The target is Protein PHLOEM PROTEIN 2-LIKE A9-like, from Cucumis melo.

Target sequence: MFTKFILITLHRKDPKSAVQLLQVSWLEVTCSTDKVEAGKTYKVGFNVSLQPDAFGWDDVEVFIMAKVGKKGNYFFKKTNLGKRSTSTKKFSVPDEGNLEIEIVAPQSSPGDCGLYFGLYEVWSGKWKGGLQIHDAFVEKVQTPI

Starting minibinder sequence: NGIEFEIRVRIRLKNGKMFIVEVFDGEVSVFLDEDPTIEIPMSDLTEDERKEVYRLARVLPQN

Every structure and outcome here comes from prediction rather than measurement.

## Mutant 1: V21N

Is it correct to say that V21N outperforms the starting design in predicted binding? No, it falls far short. Binder V21, in strand 2, has no steady target contact, yet with asparagine there the complex cannot be modelled with confidence. The contacts do not explain this; a polar amide replacing a strand-friendly hydrophobic group may unsettle the binder's fold.

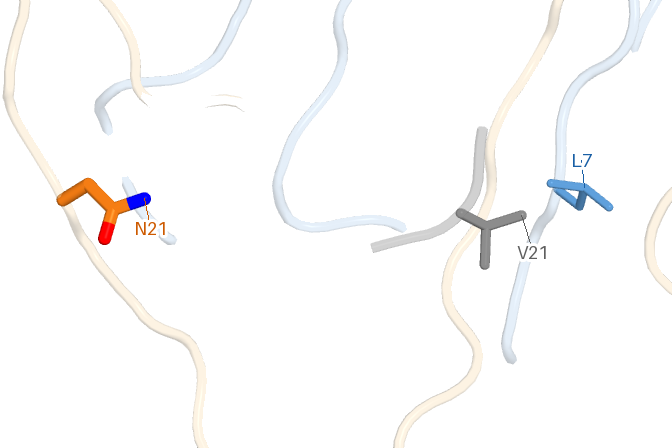
V21N, laid onto the earlier pose, is shown with target L7, with the old side chain gray, the new one orange and the target blue. The close-ups each come from a single predicted structure, whose polar contacts are dashed; some don't hold up in repeat predictions, and the text doesn't count them.

## Mutant 2: E52Y

Is E52Y a gain or a loss for predicted binding? Seemingly a loss. Binder E52 sits in the helix without a lasting target contact, and trading its charge for an aromatic ring leaves the binder's placement uncertain. No lost side-chain contact accounts for the drop.

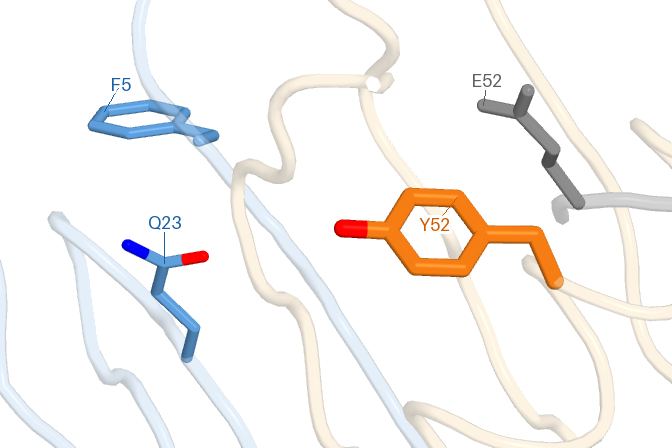
E52Y is shown with target F5 and Q23.

## Mutant 3: R10K, M18I, L60Y, Q62L

Would R10K, M18I, L60Y and Q62L make the design bind any differently? Yes, far more weakly, the prediction says. Beforehand, binder R10 in strand 1 makes backbone hydrogen bonds with target S25 and W26, and binder M18 in strand 2 rests on target W127. Binder L60 in strand 4 lies against target A18 and Q20, while loop residue Q62 grazes target D14 and S17. The mutant has no reliable pose, so no single swap can be blamed.

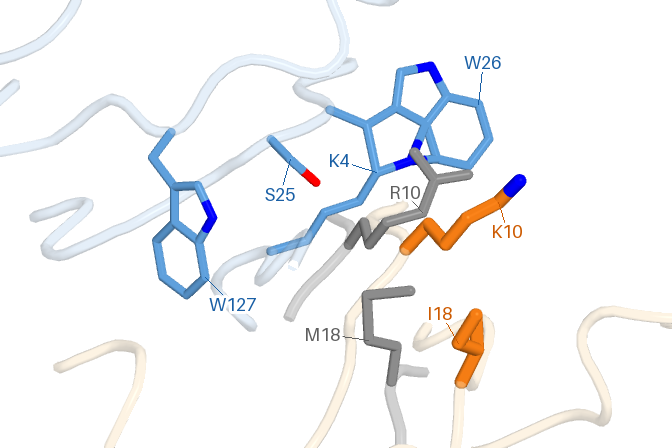
R10K and M18I are shown with target K4, S25, W26 and W127.

## Mutant 4: A57V

Does A57V outperform the starting design in predicted binding? Yes, by a wide margin. Binder A57, in strand 4, has no steady target contact, whereas valine reaches target L21. The pose shifts: binder R55 and L56 settle against target L22 and binder I3 meets target T33, while binder R58 stops leaning on target Q20. Valine's extra methyl groups probably fill a hydrophobic gap, and its branched shape suits a strand. This becomes the best design so far.

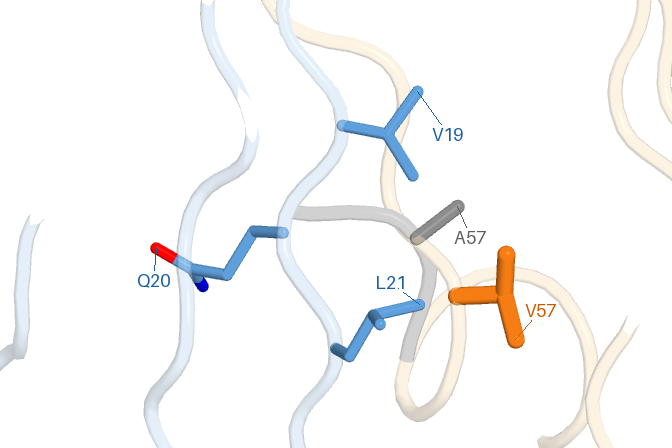
A57V is shown with target V19, Q20 and L21, the old binder laid onto the new pose.

## Mutant 5: F24H, P36L, T37Y, E39L

Are F24H, P36L, T37Y and E39L together a gain or a loss? Apparently a loss in predicted binding. Binder position 24 is in strand 2 and the others are in a loop. None holds the target before or after, though the new L39 brushes target F2. Elsewhere binder I3 leaves target T33 and polar contacts appear, including a salt bridge from binder R8 to target E28. These changes offer no clear cause.

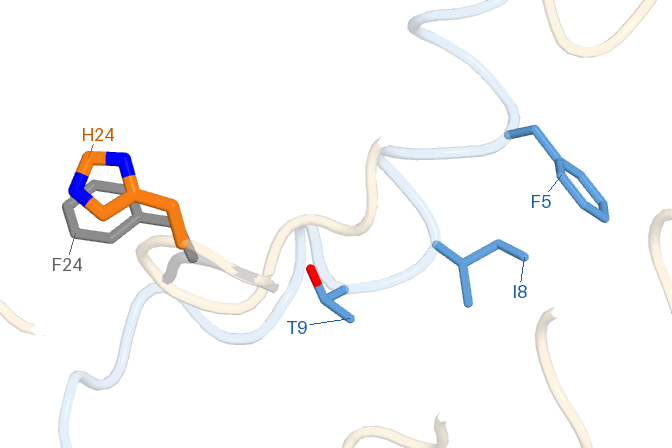
F24H is shown with target F5, I8 and T9.

## Mutant 6: F5M

Would F5M bind any differently from the best design so far? Yes, more strongly, as modelled. In binder strand 1, methionine keeps phenylalanine's contacts with target V29, C31 and D135 but gives up I133. Nearby, binder G2 and E4 gain backbone hydrogen bonds to target T33 and S32, and binder I3 trades target T33 for F137. A flexible hydrophobic chain may let this end of the strand sit closer than a rigid ring does. F5M is carried forward.

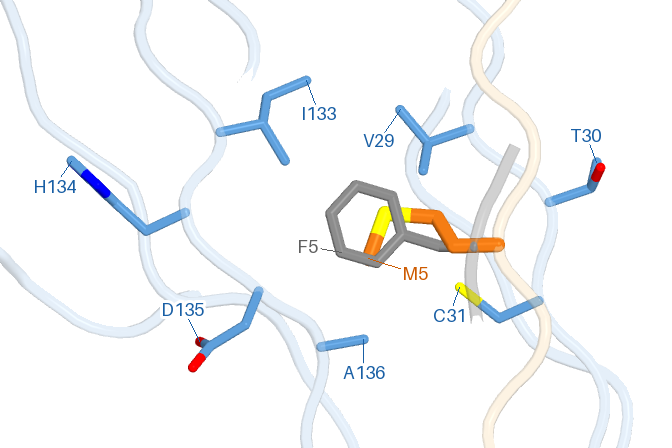
F5M is shown with target V29, C31, I133, D135 and their neighbors.

## Mutant 7: E4R, R8K, R10P, L56I

Is it fair to say that E4R, R8K, R10P and L56I improve predicted binding? No, the mutant underperforms. Binder positions 4 and 8 in strand 1 and 56 in the helix keep their backbone bonds to target S32, E28 and L22. Binder P10 touches target S25 and W26 but no longer hydrogen-bonds to them, while binder I20 gains contact with target W26. Proline lacks the backbone NH used in strand pairing, making it the likeliest cause, though it is not tested alone.

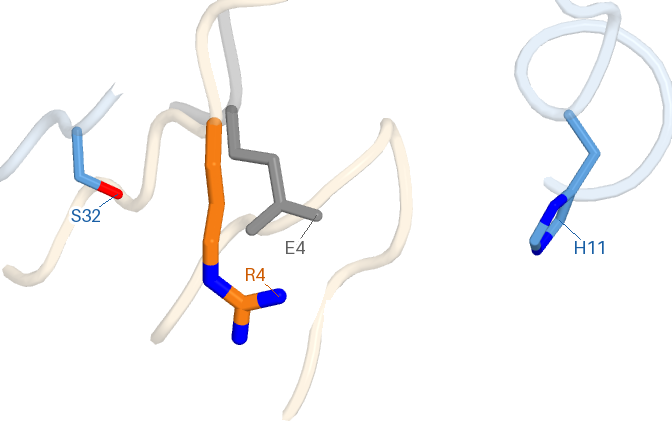
E4R is shown with target H11 and S32.

## Mutant 8: E4D, R10K, M18A, E27R

Would you call E4D, R10K, M18A and E27R a gain or a loss? Seemingly neither; predicted binding is a wash. Binder D4 and K10 preserve the backbone pairing, and position 27 in strand 3 still makes no steady contact. Shortening binder M18 removes its contact with target W127, while binder K10 and Q62 come to rest on target W26 and A18. The methionine contact appears dispensable here. The swaps are not kept.

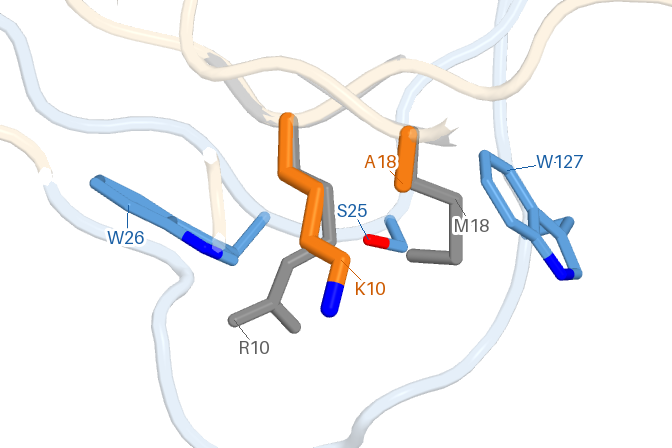
R10K and M18A are shown with target S25, W26 and W127.

## Mutant 9: R58K

Would R58K change how the design binds? No, essentially no change is predicted. Binder position 58, in strand 4, pairs with target Q20 through its backbone, which either positively charged residue can supply. R58 stays.

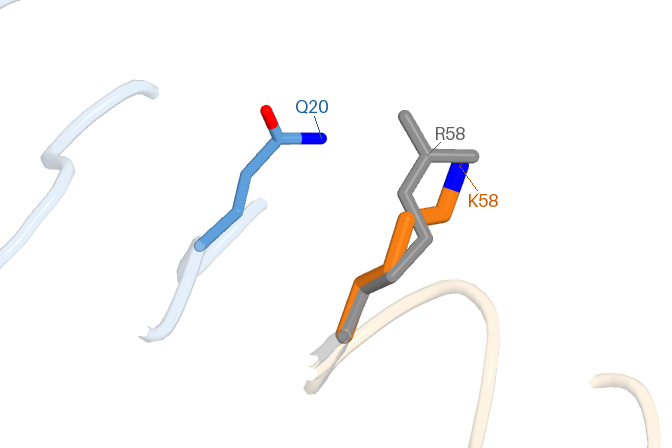
R58K is shown with target Q20.

## Mutant 10: R10E

Does R10E outperform the best design so far? No, predicted binding is on par. Binder E10 keeps the backbone bonds to target S25 and W26, adds a hydrogen bond to that serine and leans on the tryptophan. Since reversing the charge is tolerated, the backbone probably matters most here. R10 stays.

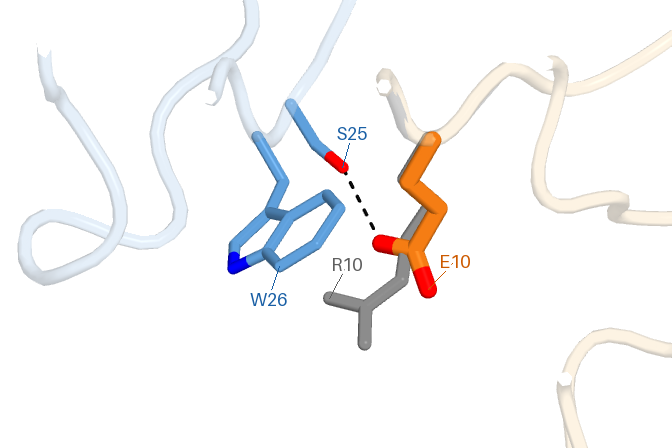
R10E is shown with target S25 and W26.

## Mutant 11: M5F, I11A, R12K, Q62L

Do M5F, I11A, R12K and Q62L add up to a gain or a loss? A large loss, by the prediction. In binder strand 1, position 5 still meets target V29, C31 and D135, and position 12 still meets target W127. Alanine at binder position 11 loses a faint contact with target V24, and binder L62 cannot make glutamine's hydrogen bond to the backbone of target H134. Undoing F5M probably contributes, and shrinking I11 may loosen the binder's core, but the effects cannot be separated.

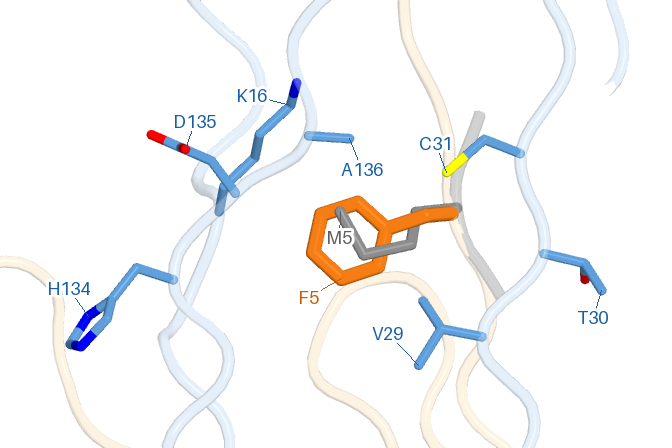
M5F is shown with target V29, C31, D135 and their neighbors.

## Mutant 12: I3V

Would I3V leave the design binding any differently? Not appreciably, as computed. Binder I3 reaches from a loop to target C31, F117, A136, F137 and V138. The smaller valine loses target A136 and F137 but picks up T33, and seems to cover enough of this hydrophobic patch. I3 stays.

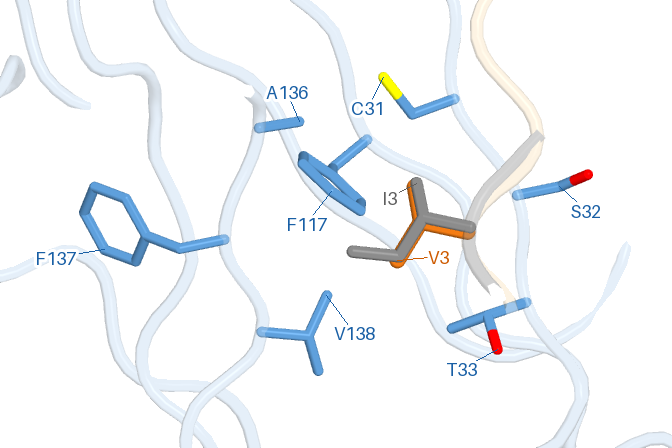
I3V is shown with target C31, T33, F117, A136, F137 and V138.

## Mutant 13: E6V, I20M, R58K, Q62N

Is it correct that E6V, I20M, R58K and Q62N together beat the best design so far? Yes, predicted binding improves. Binder positions 6 in strand 1 and 58 in strand 4 keep their backbone bonds to target T30 and Q20. In strand 2, binder M20 lies against target W26, which I20 only skims, while binder R8 leaves that ring. Binder N62 hydrogen-bonds to the backbone of target S17, replacing glutamine's contacts with target K16, S17 and H134. Methionine's longer reach may help, but only R58K has been tried alone, with little effect. All four swaps are carried forward.

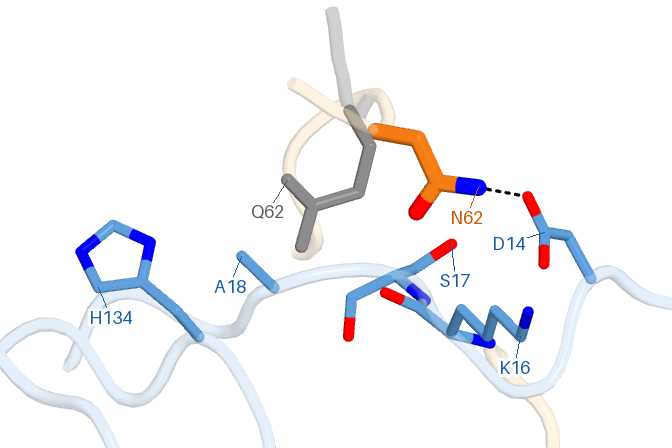
Q62N is shown with target D14, K16, S17, A18 and H134.

## Mutant 14: L60I

Is L60I a gain or a loss for predicted binding? Seemingly neither. Binder I60 keeps leucine's backbone bond and side-chain contact with target A18 but loses touch with target Q20, apparently at little cost. L60 stays.

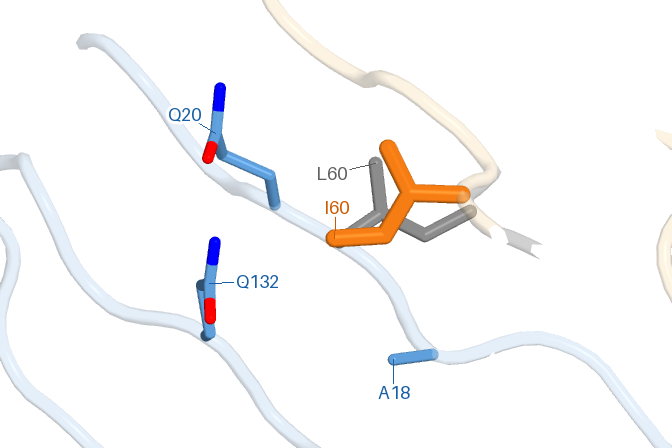
L60I is shown with target A18, Q20 and Q132.

## Mutant 15: G2Y

Would G2Y make the binder hold the target any differently? No, the expected strength is much the same. This binder loop position bonds to target T33 through its backbone either way, and the added ring finds no steady partner. G2 stays.

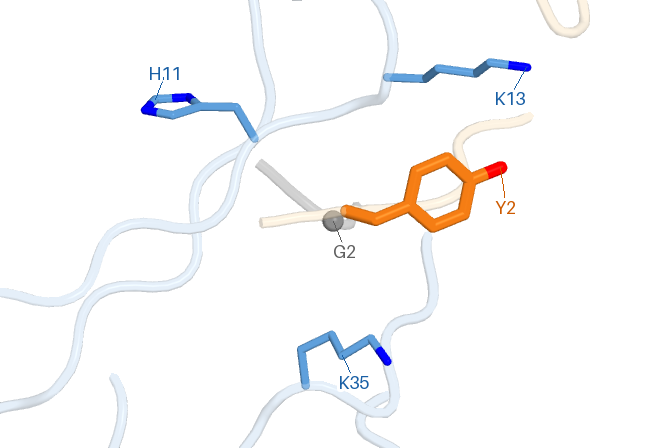
G2Y is shown with target H11, K13 and K35.

## Mutant 16: I11K

Can we say that I11K outperforms the best design so far? No, predicted binding is far weaker. Binder I11 only skims target Q23, V24 and W127, and lysine retains just the last. The pose shifts: binder M5 trades target D135 and A136 for I133, binder R8 stops resting on target E28 and bonds to T30, and binder K58 meets target L22. Both lysine and alanine here appear in much poorer mutants, suggesting that isoleucine's hydrophobic bulk helps position strand 1.

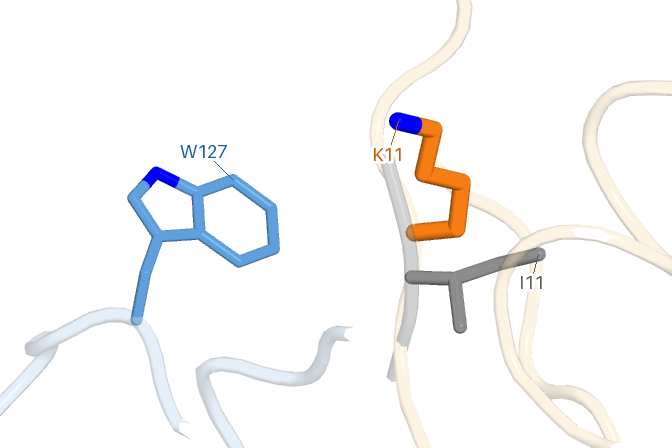
I11K is shown with target W127, the old binder laid onto the new pose.

## Mutant 17: G2D, V6K, M18L, N62Q

Are G2D, V6K, M18L and N62Q a gain or a loss? The prediction suggests a wash. Binder D2 and K6 keep their backbone bonds to target T33 and T30, and the aspartate also touches target K35. Binder L18 still covers target W127, while binder Q62 moves the loop's hydrogen bond from target S17 to K16. Neither V6 nor N62 looks essential, though both stay.

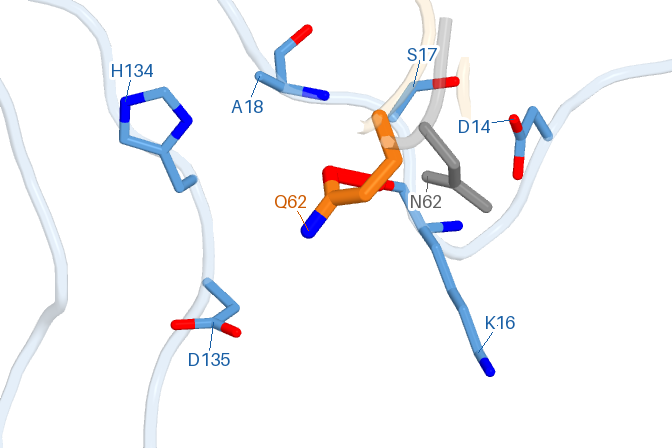
N62Q is shown with target K16, S17, H134 and their neighbors.

## Mutant 18: E4K, V6E, K58R, L60Y

Would E4K, V6E, K58R and L60Y alter binding? Essentially not, as modelled. These binder positions keep their backbone pairing with target S32, T30, Q20 and A18. Binder Y60 also reaches target V19 and hydrogen-bonds to Q132, and binder N62 gains contacts along target K16 to A18. The extra contacts bring no clear net benefit, and the swaps are not kept.

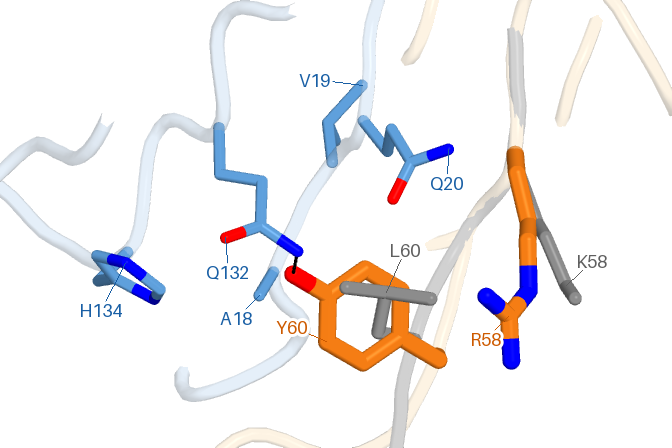
L60Y and K58R are shown with target A18, V19, Q20, Q132 and H134.

## The overall best

Mutant 13 is the overall best, with predicted binding far above the start. It carries F5M, E6V, I20M, A57V, R58K and Q62N.

Final sequence: NGIEMVIRVRIRLKNGKMFMVEVFDGEVSVFLDEDPTIEIPMSDLTEDERKEVYRLVKVLPNN

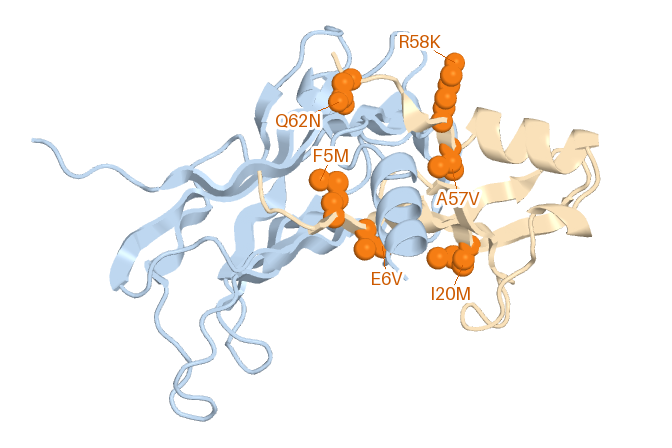
The final complex shows the target in pale blue and the binder in pale orange, with side chains that differ from the start as orange spheres.

## What this target wants

The predictions favor a binder that pairs backbone to backbone with the target's strands. Binder positions 4, 6, 8 and 10 run along target S32 to S25, and positions 56, 58 and 60 pair with target L22, Q20 and A18. Side chains at several of these positions can vary, with either charge tolerated at 4, 6 and 10.

They also favor well-fitted hydrophobic side chains. The clearest cases are binder valine at 57 against target L21, and methionine rather than phenylalanine at binder position 5 against target V29 and C31. Isoleucine or valine serves at binder position 3. Binder I7 and V9 cover hydrophobic target residues but are never varied, and binder M20 on target W26 is a plausible, unproven benefit.

The predictions disfavor lysine at binder I11, asparagine at V21 and tyrosine at E52, even though these positions hardly touch the target. Proline at binder position 10 is probably also best avoided, because it interrupts the strand pairing.